User: What surface does this minibinder cover on its target, immunogenic protein p35 from Borrelia anserina?

Target: MMGMVESINGLRDILRPHLAVFKAQKEAESAIDNIKEVASQARLRRRFDEAIVKYKALLSNIFVKRDLYSIYHSNAYQDDVSKLAIDLNEIIDAAKSL

Starting binder: DEAAAFFVFVLLEGITDEEFDEVIAGLSPRNRRIFEEARRGIREAGDDPEGRRRVNEEAARAILRNSDDADELADALDDFLD

Co-folded model of the target and the binder:
Amino acid sequence: MMGMVESINGLRDILRPHLAVFKAQKEAESAIDNIKEVASQARLRRRFDEAIVKYKALLSNIFVKRDLYSIYHSNAYQDDVSKLAIDLNEIIDAAKSL
Amino acid sequence: DEAAAFFVFVLLEGITDEEFDEVIAGLSPRNRRIFEEARRGIREAGDDPEGRRRVNEEAARAILRNSDDADELADALDDFLD
């Protein structure tokens, strides 16, 4: 048994930051689209795109290795995903303040 | 998008059949069929890494074809995790 789903709580810990990224990504896209001032929109869109590039890089390690064990036992992956969700929420807040 | 592709990967590779059944019960009949066919494809691929990758990509592509399907998956996972 790979042991990667030993309890429902372990699965929740793996998935929650990714769900946070998913929700923040959609809200950030909407908030950025509503910015009227062109330079501000372009700046936040670039910051958003950079965050998504980082997320793609994190996911490619998982798909290349095919090793959910790393996700389950690595606080570093969970922290990096959580930091991306935080960055996206900061983008949302910045976009809404414009 | 990448989060939805990751959710598909976790459902097909990272959870038990019982957990899979619970999550997909919250989906539309169309999306349940996509995932049930994908699970069958994973079983048929066995330990063939290329076969398993193809199944995951096809399922992710089917879910990402429209935003309503990806939102439905995220909601079902959110409910499962509560």

Expert: It covers a mostly helical, hydrophobic face that includes the target's Leu11, Leu15, Leu19, Phe22, Leu59 and Ile62, bordered by lysines and arginines. The binder's first helix lays Phe6, Phe7, Phe9 and Val10 on this face, while its fifth helix adds packing and salt bridges. All structures and binding outcomes here are computed, not measured.

User: Compared with the start, does F6Y improve predicted binding?

Expert: No, predicted binding declines. The binder's Phe6 sits among the target's Ile14, Leu15, His18, Leu59, Ile62 and Ile71. A hydroxyl may be costly to bury there, but the tyrosine design has no reliable pose to confirm that. Phe6 stays.

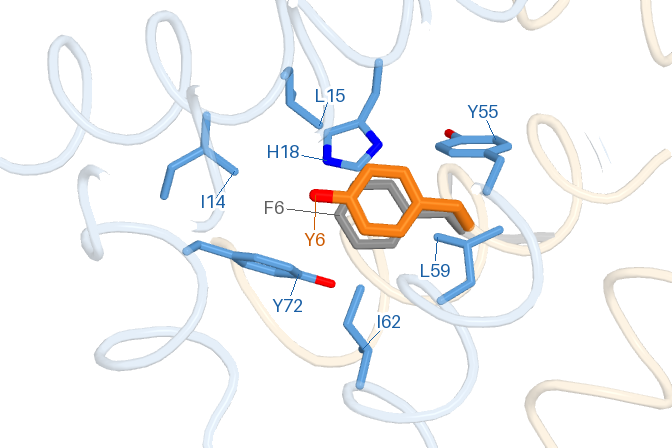
F6Y is shown near the target's Ile14, His18 and Leu59, with the old side chain gray, the new one orange and target residues blue. These views use one predicted model apiece and draw its polar contacts as dashes; the text follows the consensus of the predictions, so the two can differ.

User: What outcome would you anticipate from I15F?

Expert: A predicted improvement, so it is carried forward. This binder loop residue moves its contact from the target's Leu11 to Leu15, while binder Phe9 loses contact with target Ile62. The larger ring plausibly fills this hydrophobic patch better.

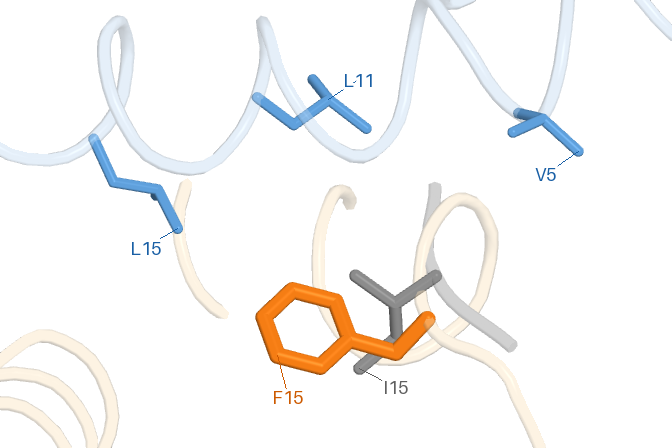
I15F is shown with the target's Val5, Leu11 and Leu15.

User: Is D71Q+D78M predicted to bind less well than the best design so far, or better?

Expert: Weaker binding is predicted, so both are dropped. These fifth-helix aspartates form salt bridges with the target's Lys26 and Lys23, whereas glutamine and methionine rest against its Phe22 and Leu19. Losing charge pairing may hurt, though neither substitution is tested alone.

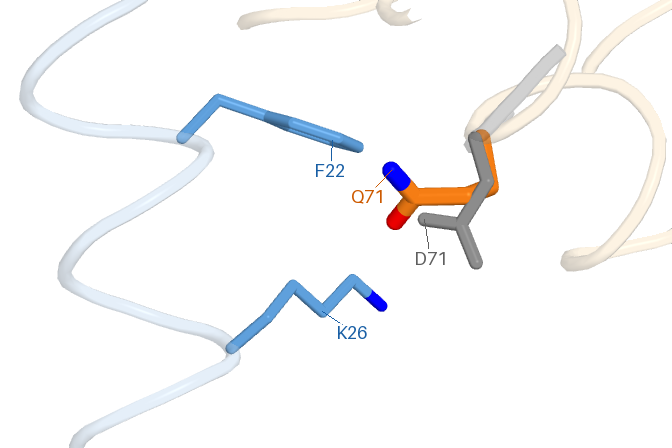
D71Q is shown with the target's Phe22 and Lys26.

User: E19Q: keep or toss?

Expert: Keep; predicted binding improves. Glu19, in the binder's second helix, has no consistent target partner. Glutamine hydrogen-bonds to the backbone of the target's Glu6, probably because its amide can donate a hydrogen bond where a carboxylate cannot.

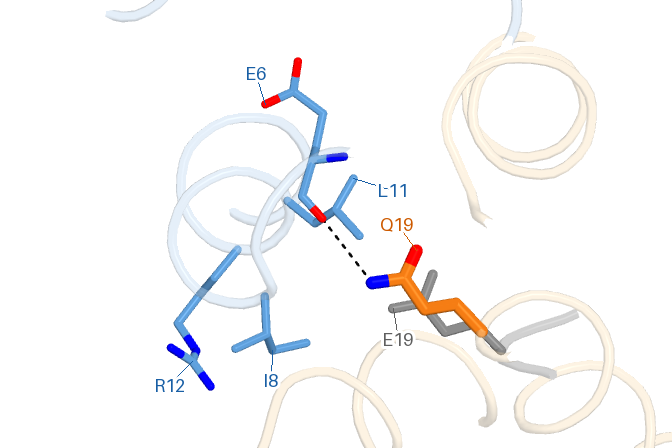
E19Q is shown with the target's Glu6, Ile8 and Arg12.

User: Does E13D improve on the best design so far?

Expert: No, modelled binding declines, and Glu13 stays. This first-helix glutamate only grazes the target's Met1, Met2 and Gly3. Aspartate makes a backbone-to-backbone hydrogen bond with target Met4, so the contacts do not explain the decline.

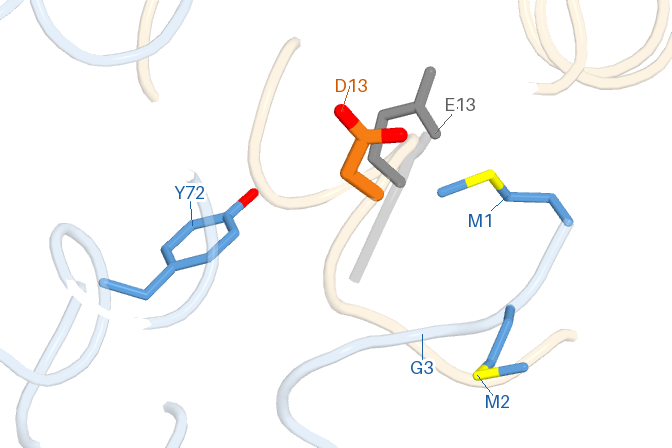
E13D is shown with the target's Met1, Met2 and Gly3.

User: What would you expect from A5G+D71E?

Expert: Essentially no predicted change, and neither is adopted. Binder position 5 just brushes the target's Phe63 either way. Binder position 71 trades its salt bridge with target Lys26 for packing against Phe22, which suggests that this bridge is replaceable.

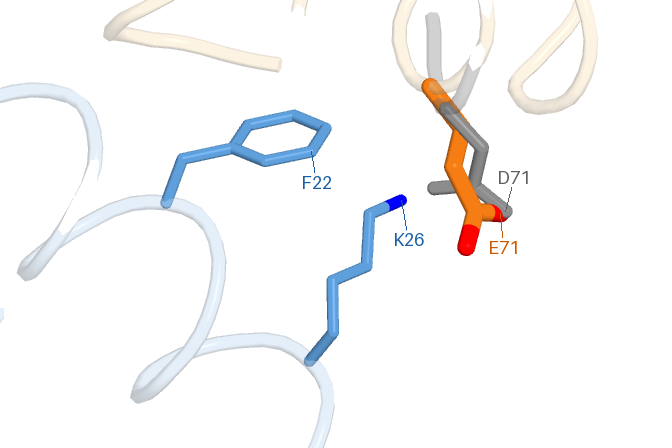
D71E is shown with the target's Phe22 and Lys26.

User: Is predicted binding weaker or stronger with F80M?

Expert: Much weaker binding is predicted, so the binder keeps Phe80 in its fifth helix. Both side chains touch the target's Ile8, so the contacts alone do not account for it. A broad, rigid ring may cover that surface better than flexible methionine.

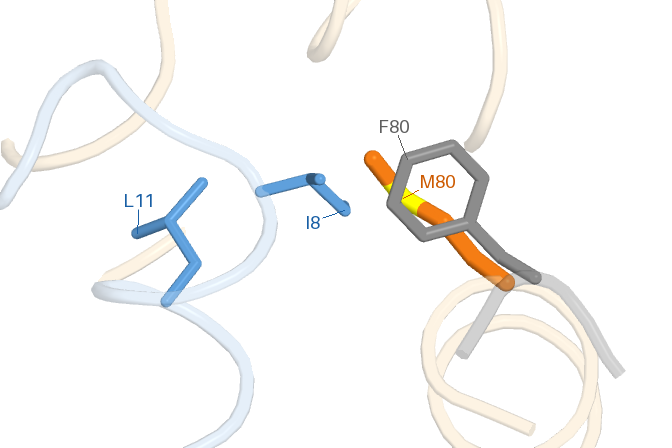
F80M is shown with the target's Ile8 and Leu11.

User: F6Y, now alongside Phe15 and Gln19 in the binder: keep or toss?

Expert: Either; predicted binding is about the same, and Phe6 stays. Tyrosine retains the target's Ile14, His18, Leu59 and Ile62 as partners and exchanges Tyr72 for Leu15. Given the earlier decline, tolerance of the hydroxyl seems to depend on the rest of the binder.

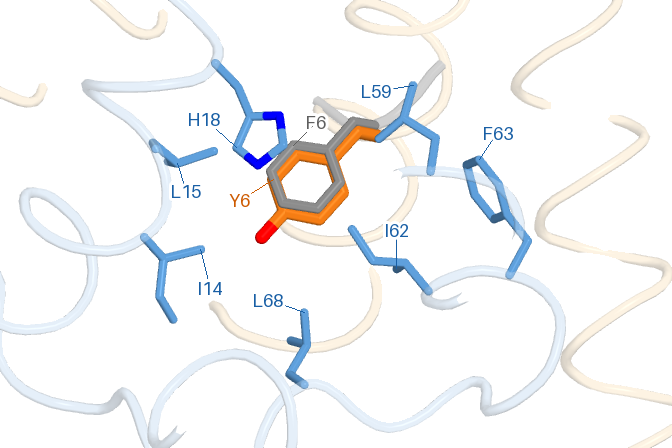
F6Y is shown with the target's Ile14, Leu15, His18 and Ile62.

User: Does R52F improve modelled binding over the best design so far?

Expert: No, predicted binding falls sharply, and it is dropped. Arg52, in the binder's fourth helix, lies against the target's Met2. The phenylalanine design cannot be placed reliably on the target, leaving the cause unclear.

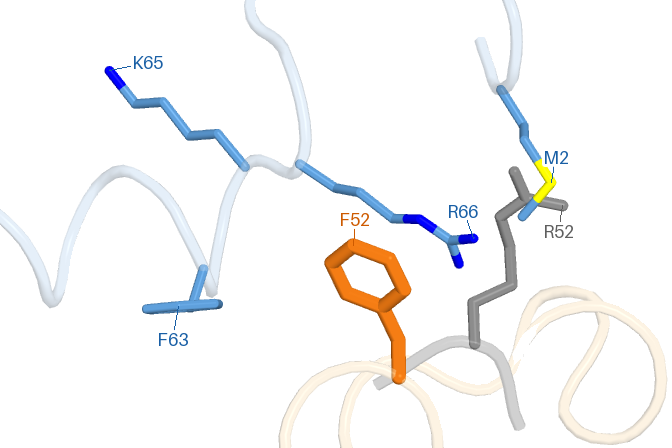
R52F is shown with the target's Met2, Phe63 and Arg66.

User: What outcome would you anticipate for D71E+L81Q?

Expert: A large predicted decline, so neither is kept. The binder's Leu81 nestles against the target's Leu11, Arg12 and Leu15. Glutamine keeps Arg12 and reaches Leu19, but loses Leu11, Leu15 and a backbone hydrogen bond to Arg16. Binder Glu71 again leaves target Lys26 for Phe22. New contacts from binder Val10 to target Leu68 and binder Phe80 to target Arg12 do not compensate. Since D71E is tolerated alongside A5G, the polar glutamine is the likelier cause, though it is not isolated.

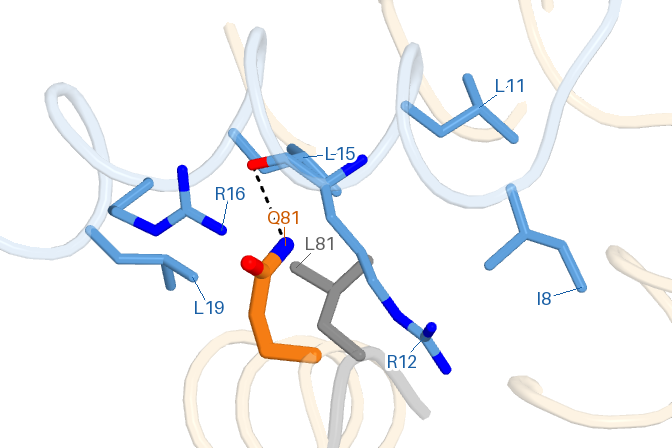
L81Q is shown with the target's Leu11, Arg12, Leu15 and Leu19.

User: Is A3Y expected to bind less well than the best design so far, or better?

Expert: It is predicted to bind less well, so Ala3 stays. This first-helix alanine fits against the target's Phe22 and Tyr55. Tyrosine also reaches its Val21 and Gln25, but the bulk may keep the helix from seating closely.

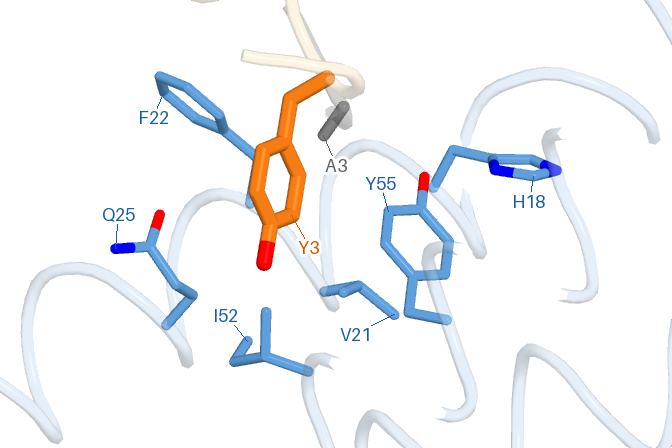
A3Y is shown with the target's Val21, Phe22, Gln25 and Tyr55.

User: D1S+D78E: keep or toss?

Expert: Keep; computed binding improves. The binder's first residue skims the target's Gln25 before, and Phe22 and Gln25 after. Binder Glu78 preserves the salt bridge to target Lys23 and adds packing against Leu19. Its extra methylene may allow both interactions, although the gain belongs to the pair.

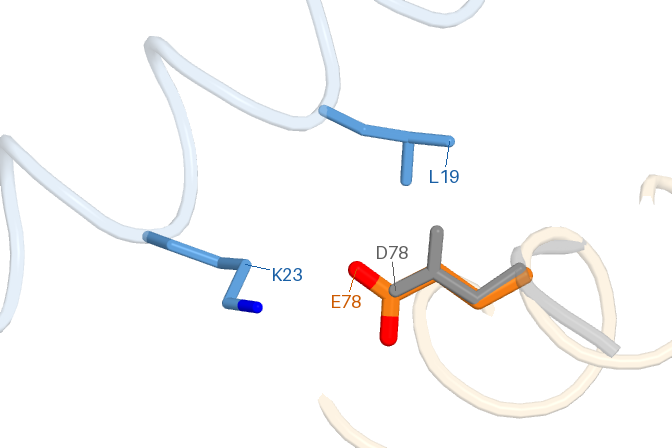
D78E is shown with the target's Leu19 and Lys23.

User: Does F6H+P49A improve on the best design so far?

Expert: No, predicted binding drops steeply, and both are discarded. The binder's Phe6 occupies the pocket around the target's Ile14, Leu59 and Ile62, while binder Pro49 only grazes target Arg66. No dependable pose emerges for the new design. Polar histidine may suit that pocket poorly, but the effects cannot be separated.

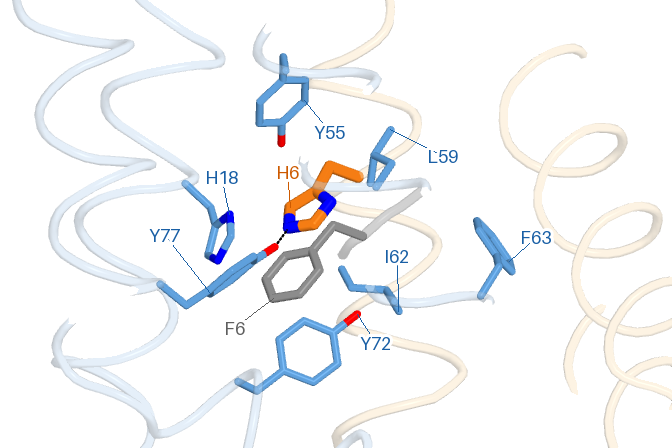
F6H is shown with the target's His18, Leu59 and Ile62.

User: What would you expect from P49E+L77I?

Expert: A predicted improvement, and both are carried forward. Glancing contacts become firmer: binder Glu49 forms a salt bridge with target Arg66, and binder Ile77 packs against target Leu15. The binder's Phe6 and Phe9 also gain target Tyr72, and its Phe80 gains target Leu11. In exchange, binder Ala70 loses target Phe22, and binder Leu81 loses target Leu11 and its backbone hydrogen bond to Arg12. Charge pairing and closer packing could both contribute.

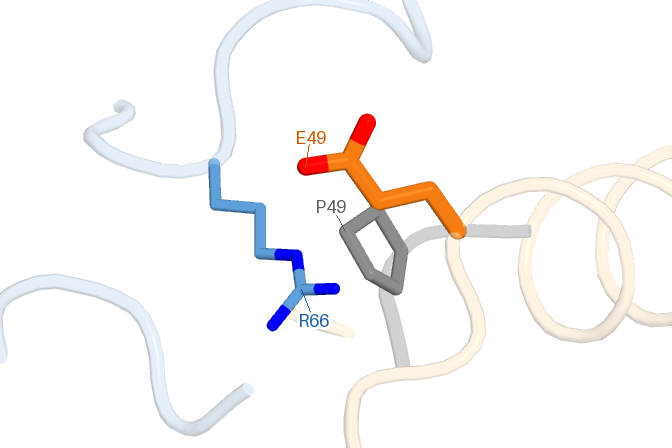
P49E is shown with the target's Arg66.

User: Is modelled binding weaker or stronger with A74P?

Expert: Far weaker binding is expected, so the binder keeps Ala74. Both residues touch the target's Phe22, but proline lacks a backbone amide hydrogen and probably distorts the fifth helix. Despite some new packing by binder Asp71 and Leu81, the design loses its salt bridge to target Arg66 and the ring contacts with target Tyr72.

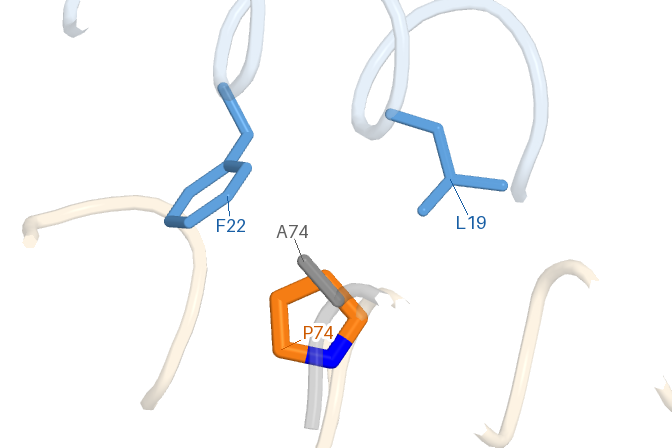
A74P is shown with the target's Leu19 and Phe22.

User: F6N: keep or toss?

Expert: Toss; modelled binding worsens greatly. The binder's Phe6 contacts the target's Ile14, His18, Leu59, Ile62 and Tyr72, while the asparagine design finds no trustworthy placement. A small polar amide probably cannot fill this largely nonpolar pocket.

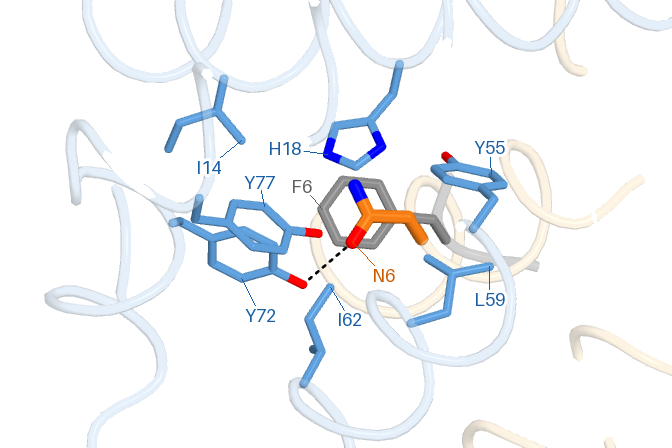
F6N is shown with the target's Ile14, His18, Leu59 and Tyr72.

User: Does E2K improve computed binding over the best design so far?

Expert: No, predicted binding declines, so the binder keeps Glu2. It lies along the target's Tyr55, Lys56 and Leu59 and forms a salt bridge with Lys56. Lysine loses that bridge and the Leu59 contact, and contacts along the binder's fifth helix shift too. Placing like charges together is a plausible cause.

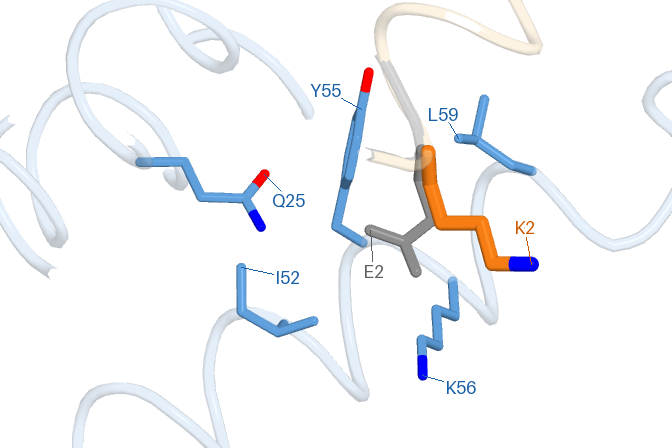
E2K is shown with the target's Tyr55, Lys56 and Leu59.

User: What outcome would you anticipate from V10T+D47E?

Expert: A predicted decline, so neither is kept. Binder Thr10 touches the target's Leu15 as valine does, while binder loop position 47 loses its faint contact with target Arg66. Binder Ile77 and Phe80 also lose packing against target Leu15 and Arg12, respectively. A hydroxyl beside leucine may be unfavorable, but either substitution could be responsible.

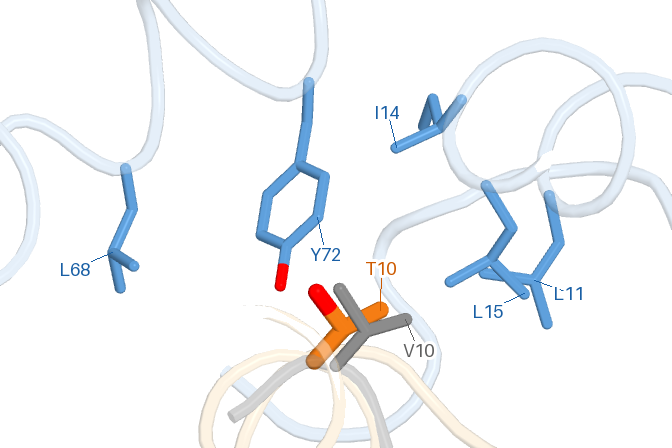
V10T is shown with the target's Leu11, Leu15 and Leu68.

User: Which design is best overall?

Expert: The one carrying D1S+I15F+E19Q+P49E+L77I+D78E, which has a confidently modelled interface and is predicted to bind far better than the start.

Final binder: SEAAAFFVFVLLEGFTDEQFDEVIAGLSPRNRRIFEEARRGIREAGDDEEGRRRVNEEAARAILRNSDDADELADAIEDFLD

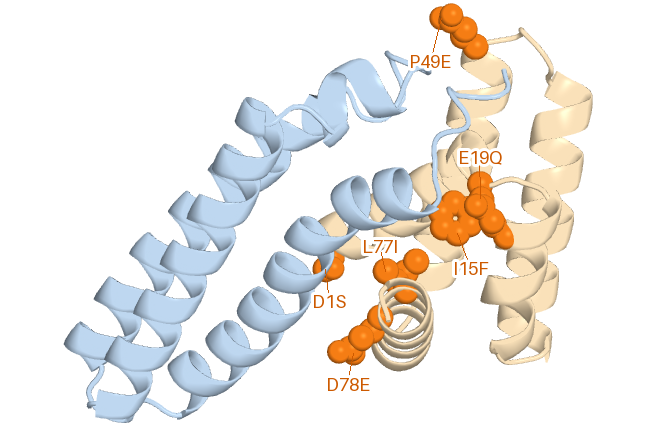
The whole final complex is shown with the target pale blue, the binder pale orange and side chains that differ from the start as orange spheres.

User: What does this target want from a binder?

Expert: The predictions favor aromatic and aliphatic side chains over its hydrophobic face. The binder's Phe6 fills the pocket by target Ile14 and Leu59, while binder Val10, Phe15, Ile77 and Phe80 gather around target Leu15, with binder Leu81 alongside. The binder's Phe7 and Phe9 also pack broadly, and its fourth helix covers target Phe63, though no substitution probes those contacts directly.

At the rim, the predictions favor binder glutamates at positions 2, 49 and 78, facing the target's Lys56, Arg66 and Lys23, with the latter two supported only by paired substitutions. They also favor glutamine at binder position 19 and small, helix-friendly alanines at 3 and 74. On the binder, they argue against small polar residues at 6, methionine at 80, bulk at 3, positive charge at 2, phenylalanine at 52, proline at 74 and, less certainly, polar side chains at 10 and 81.